Interviewer: What is the target?

Designer: A PRTase-CE domain-containing protein from Neisseria shayeganii, possibly just one domain of it. The site is a largely hydrophobic surface of helices, strands and loops.

Interviewer: The target sequence is: MSGKRIFQKNSSLSEWKYQLKNGGFNSILRFSPITTNNSQGESGSTVYRSLSPIIATNEYSLKNEDVEIIILIDDILGSGKQFLNEFAPNFFLKEKLNDKLVIYSPIVAYSKGIEAVNKQYPNLHILPIEIVSEKSNLFFGDPQAKFRNDQINTLQVAKNFFQSMQQNYGSEKSDYWFGYENACLPIVFEWGCPNQAPHILWMKNSPSHSNWKQLFFRRA

Our starting minibinder, 66 residues long, is: MRILAVSITREDFKEQLGFSDEQAERAMRLVERIKRENGDYLSLEDHLLIAVFAAVTLWEDRRDER

The predicted pose of the binder on its target:
């Protein structure tokens, strides 16, 4: 080919979306979910299954790895442990990075997870839409910034109140009251609430709290 | 408090992908075109398009340097 760029300035956004939807990039790239065993199930597979109405997933599947680009799909990169300990070895990521361009594209990524994964796989490109840190925790940060104009409440008062609500509304002594690994991330996806969110956002009713109305469906 | 929103920046493209200033500017123009169509929300399709744009940009640079 002439070496012209695929994404030219004068091309329309709708043409690029059409090509994406109909397999127009399938000569050079494939998509693959992050698939791991964890207590919350396969988050990357759920996102990947949501792609079938949007793109021709059969045209982009890794059945044929005779391509130069692999894009890994996930919803959240957390600490990186799941990726490093389970997915990457089973995927043979080190070997694939030797001769392919691999981009890991979670929707949301923790900065420390990016650091951990890139420490072990420096040639892996990690491109999320949103990079978050512990500053995204509902109960972290400058107390003055979050309650600056409040004459009664402080961040610590709010945290203590939220903790006390577990006694009244939490159906279990779950480690998830402040979200998985205490991440307490105020994020909900259209397809479900991730477990990094505080449990009150995705908890179901229980026999002890039978009139509780679940706010958001739990991500599968 | 930050709710899930599109916050990817020019610096993210430069830091995560090694983009030049010109490449990062092109990427940000794509993001802004998408935002004009959808508001400040990115659909899953838009996310994939950004990821494909980035991958192809890196791949074409490697090809052209060979």
């Amino acid at each position: 080919m002439s070496g012209k760029r695929i994404f030219q300035k004068n091309s329309s956004l709708s043409e690029w979306k059409y090509q994406l939807k109909n397999g127009g990039f399938n000569s050079i790239l494939r998509f693959s979910p992050i698939t791991t065993n964890n207590s919350q199930g396969e988050s990357g597979s759920t996102v990947y299954r949501s792609l079938s109405p949007i793109i021709a997933t059969n045209e982009y599947s890794l059945k044929n790895e005779d391509v130069e680009i692999i894009i890994l799909i996930d919803d959240i990169l957390g600490s990186g442990k799941q990726f490093l300990n389970e997915f990457a070895p089973n995927f043979f990521l080190k070997e694939k990075l030797n001769d392919k361009l691999v981009i890991y594209s979670p929707i949301v990524a923790y900065s420390k997870g990016i650091e951990a994964v890139n420490k072990q796989y420096p040639n892996l490109h990690i491109l999320p839409i949103e990079i978050v840190s512990e500053k995204s925790n509902l109960f972290f940060g400058d107390p003055q910034a979050k309650f600056r104009n409040d004459q009664i409440n402080t961040l610590q008062v709010a945290k203590n109140f939220f903790q006390s609500m577990q006694q009244n509304y939490g159906s279990e002594k779950s480690d998830y009251w402040f979200g998985y690994e205490n991440a307490c991330l105020p994020i909900v996806f259209e397809w479900g609430c991730p477990n990094q969110a505080p449990h009150i956002l995705w908890m179901k009713n229980s026999p002890s709290h039978s009139n509780w109305k679940q706010l958001f469906f739990r991500r599968a | 408090m930050r709710i899930l929103a599109v916050s990817i920046t020019r610096e993210d493209f430069k830091e995560q992908l090694g983009f030049s200033d010109e490449q990062a500017e092109r990427a940000m123009r794509l993001v802004e075109r998408i935002k004009r169509e959808n508001g400040d929300y990115l659909s899953l399709e838009d996310h994939l398009l950004i990821a494909v744009f980035a991958a192809v940009t890196l791949w074409e640079d490697r090809r052209d340097e060979r």

How do we judge substitutions in the binder?

Designer: Structures and binding changes all come from prediction, not measurement.

Interviewer: Is it true that H47Y would leave binding unaffected?

Designer: No, predicted binding rises, making this the current lead. In the binder's third helix, tyrosine keeps histidine's hydrogen bond to the target's S105 backbone and its packing against I107 and I129. It also reaches target I73, so the longer ring probably fills this hydrophobic spot better.

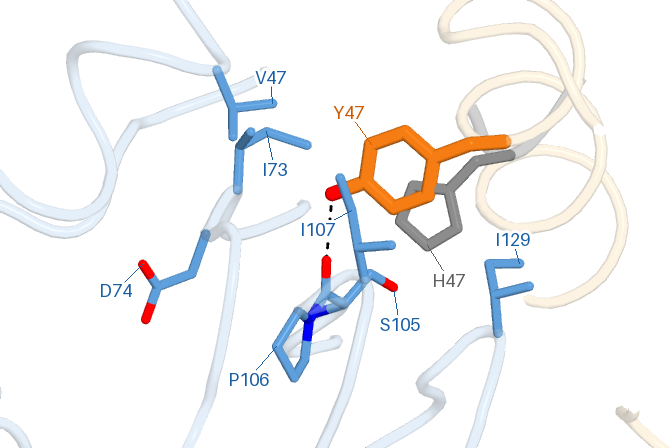
H47Y near target I73, S105 and I129, with the old side chain gray, the new one orange and target residues blue. Here and below, any dashes link polar atoms that lie close in one sampled model; the discussion ignores those that don't recur across predictions.

Interviewer: Does binding rise after R63E?

Designer: No, it is predicted to fall, so the lead stays. The arginine, late in the third helix, has no steady partner. Glutamate sits near target E68, and the like charges probably repel.

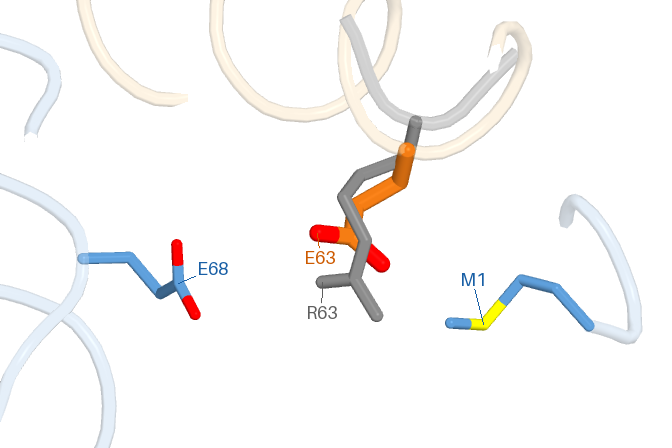
R63E with target M1 and E68.

Interviewer: Does the variant with D12I and A55G gain or lose affinity?

Designer: It gains predicted affinity and becomes the lead. In the first helix, isoleucine rests against target I131, which aspartate only grazes. Glycine gives up most of alanine's packing on target I69, I71 and I103, while binder A51 now meets I71. The third helix may settle closer, but neither substitution can take sole credit.

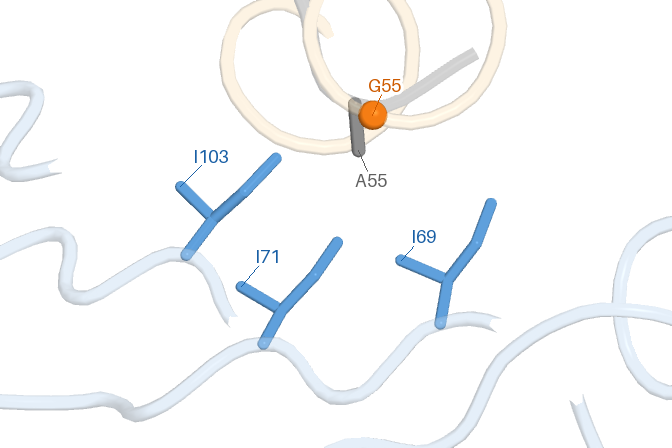
A55G with target I69, I71 and I103.

Interviewer: Does D64E improve binding, or is it a liability?

Designer: Neither; it is neutral in the model, and we keep the lead. Near the binder's end, aspartate brushes target G3 and glutamate finds no lasting contact, so little seems at stake.

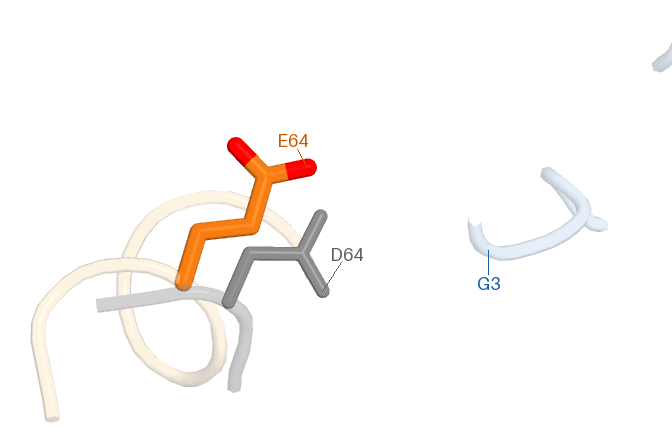
D64E with target G3.

Interviewer: Would I12V with L17Y leave binding unaffected?

Designer: No, predicted binding drops sharply, so both are discarded. The shorter valine loses target I131. Tyrosine, also in the first helix, keeps leucine's contacts with target H125 and L127 and adds I103 and I126. Yet binder I8 loses its backbone hydrogen bond to target I129, suggesting the pair shifts this edge of the interface.

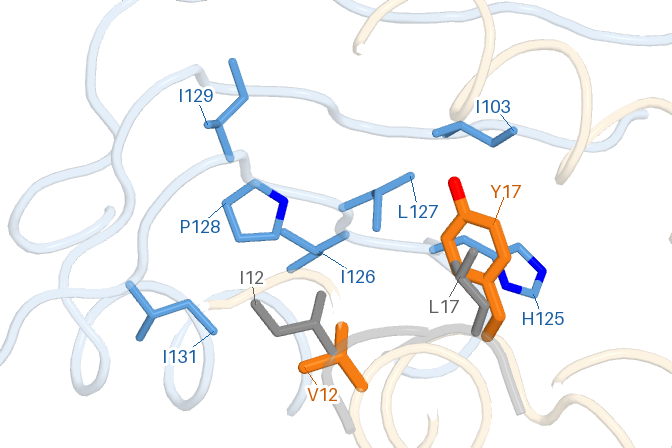
L17Y and I12V with target H125, L127 and I131.

Interviewer: Does binding rise after L30F and F53Q?

Designer: No, the model has it falling, and the lead stands. In the second helix, phenylalanine adds target L13 to leucine's contact with W16. In the third, glutamine trades target F7 for W16, and binder I8 again loses its backbone bond. A polar group may suit this aromatic patch poorly, though either substitution could be responsible.

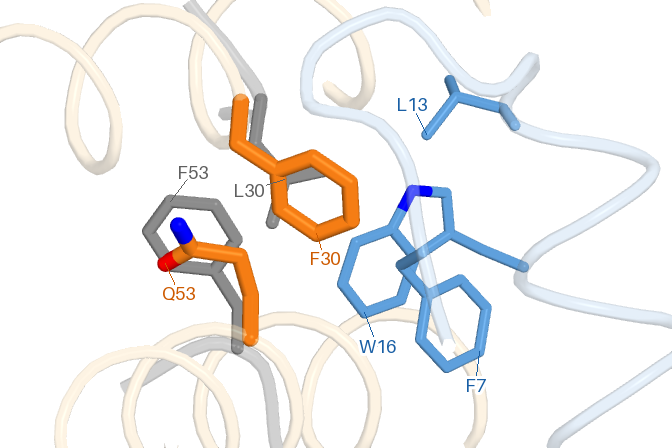
L30F and F53Q with target F7, L13 and W16.

Interviewer: Does the variant with F13W and A54K gain or lose affinity?

Designer: It loses a great deal of predicted affinity and is set aside. Tryptophan, in the first helix, misses phenylalanine's contact with target L127. Lysine replaces a lightly touching alanine and hydrogen-bonds to the target backbone at L127 and P128. It may wedge the surfaces apart, since binder I8 loses its backbone bond and I12 its packing.

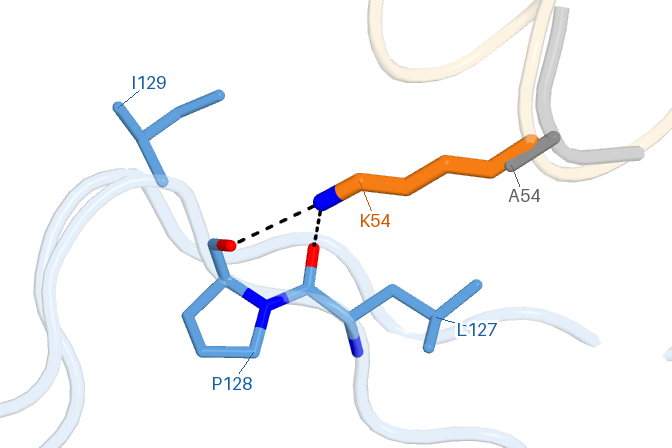
A54K with target L127, P128 and I129.

Interviewer: Do S7G and R33E improve binding, or are they a liability?

Designer: They improve predicted binding, giving a new lead. The loop glycine gives up serine's hydrogen bond to target E130. In the second helix, glutamate bonds to the target backbone at L13, whereas arginine bonds at S11. Binder E45 also gains a salt bridge to target K21. Negative charge may suit this lysine-bearing region, but the two substitutions' effects cannot be separated.

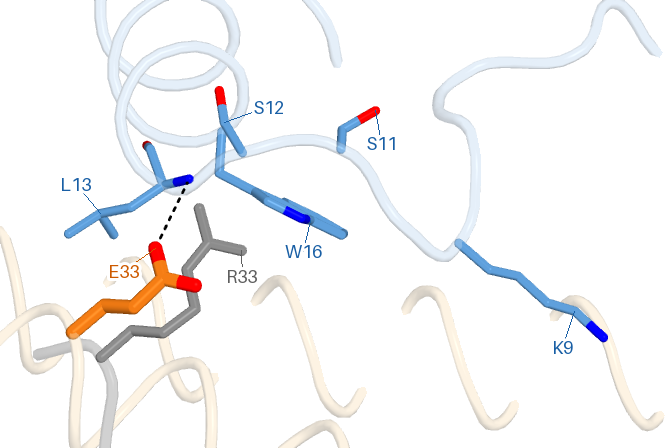
R33E with target S11, L13 and W16.

Interviewer: Is it true that F13W with L17I would leave binding unaffected?

Designer: Yes, essentially unaffected in the prediction, so the lead is unchanged. Both keep their predecessors' packing: tryptophan on target L127, isoleucine on H125 and L127. Since tryptophan fits here, A54K looks the likelier cause of the earlier drop, although the backgrounds differ.

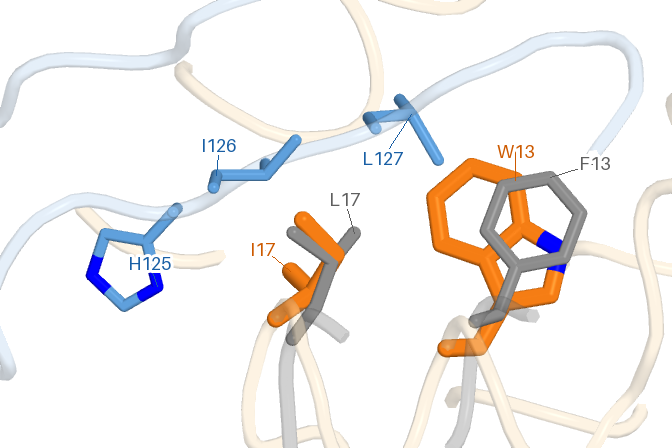
L17I and F13W with target H125, I126 and L127.

Interviewer: Does binding rise after F53Y?

Designer: No, predicted binding stays flat, and we retain phenylalanine. Either ring lies against target W16, and the added hydroxyl finds no partner.

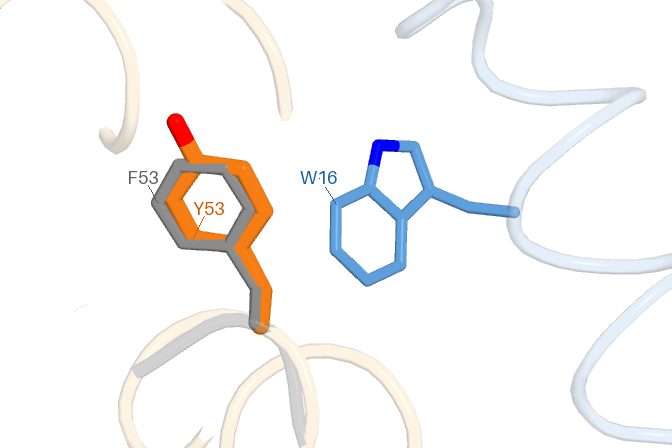
F53Y with target W16.

Interviewer: Does the L48M variant gain or lose affinity?

Designer: It loses predicted affinity, so leucine stays. From the third helix, leucine touches target L20, F31, L51 and I73. Methionine loses L20, suggesting a branched side chain fits this pocket better.

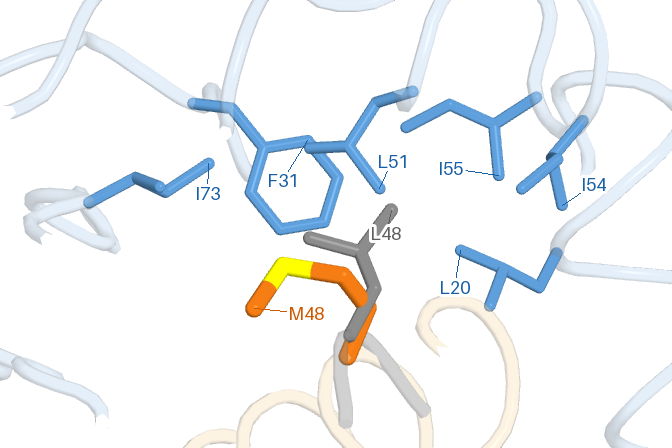
L48M with target L20, F31, L51 and I73.

Interviewer: Do F13M and Y47N improve binding, or are they a liability?

Designer: They are a large predicted liability, and the lead holds. Methionine only skims target L127, where phenylalanine packs. Asparagine keeps just target I129, losing tyrosine's S105 hydrogen bond and its packing on L51, I73 and I107. Losing both rings probably leaves hydrophobic surface poorly covered.

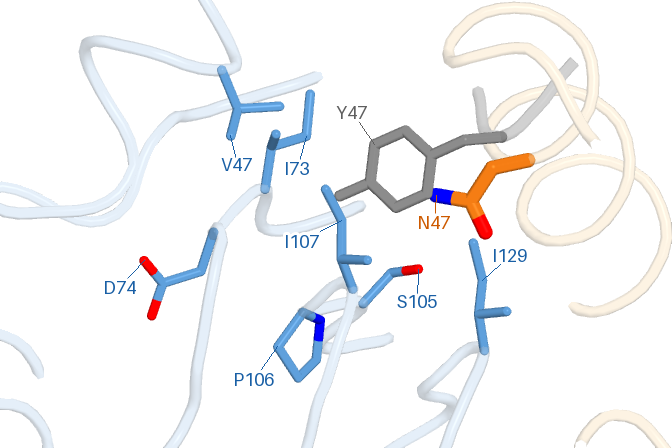
Y47N with target I73, S105, I107 and I129.

Interviewer: Would Y47H alone leave binding unaffected?

Designer: No, computed binding drops, so tyrosine remains. Histidine preserves the bond to target S105 but loses L51, I73 and I107. As in the first round, tyrosine's advantage appears to be its hydrophobic reach.

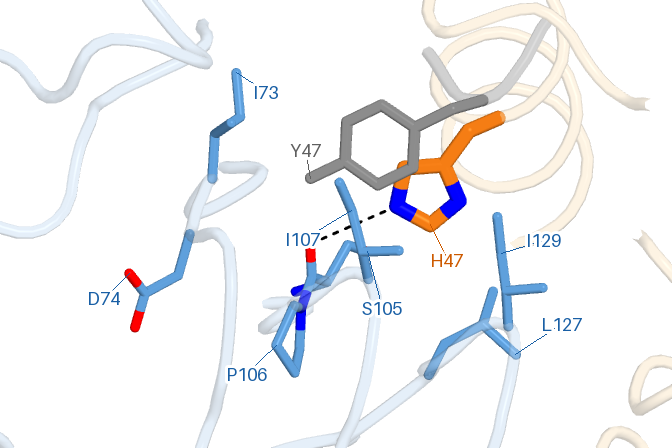
Y47H with target I73, S105, I107 and I129.

Interviewer: Does binding rise after M1I?

Designer: No, it is expected to fall, and methionine stays. At the binder's tip, methionine spans target S50 and W191, while the shorter isoleucine reaches only W191. Binder E45 also loses its salt bridge to target K21, a change the local contacts don't explain.

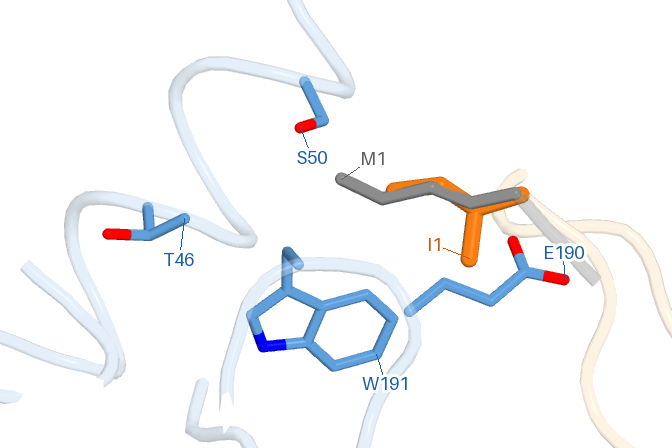
M1I with target S50 and W191.

Interviewer: Does the variant with L48M and G55Y gain or lose affinity?

Designer: It loses heavily in the prediction and is not kept. The model cannot place this binder reliably, so the new contacts are unknown. L48M alone costs less, which suggests tyrosine is too bulky where glycine lies near target I69, L101 and I103.

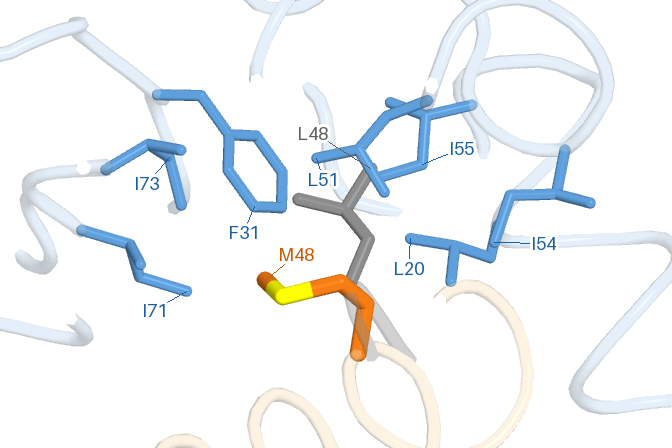
L48M with target L20, F31, L51 and I73.

Interviewer: Which design is best overall?

Designer: The current lead, carrying S7G, D12I, R33E, H47Y and A55G. Its predicted binding is far better than the start's, with a confidently modelled interface.

Its sequence is: MRILAVGITREIFKEQLGFSDEQAERAMRLVEEIKRENGDYLSLEDYLLIAVFAGVTLWEDRRDER

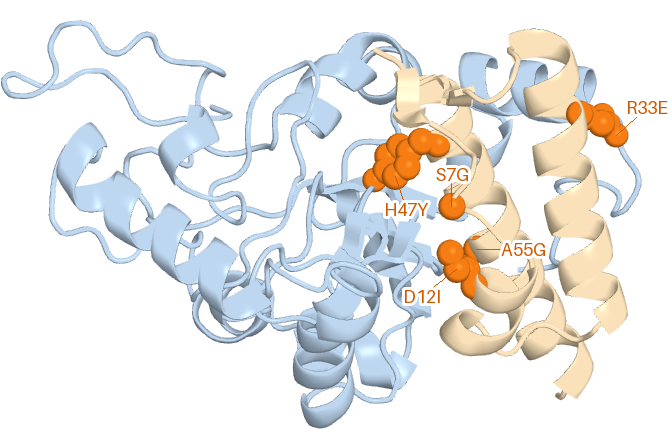
The final complex, target pale blue and binder pale orange, with side chains that differ from the start as orange spheres.

Interviewer: What does this target want from a binder?

Designer: The predictions favor a hydrophobic third helix at the center. It needs tyrosine at 47 to cover target I73 and bond to S105, and leucine at 48 to reach target L20. Position 53 accepts phenylalanine or tyrosine, while 54 and 55 seem best kept small.

Around that core, they favor methionine at binder position 1, isoleucine at 12, an aromatic at 13 and leucine or isoleucine at 17, with the I8 backbone bonded to target I129. Glycine at 7 and glutamate at 33 help as a pair, and the binder's acidic residues meet target K17 and K21.

Avoid glutamate at 63, near target E68, smaller polar residues at 47 and, less certainly, bulk at 54 or 55.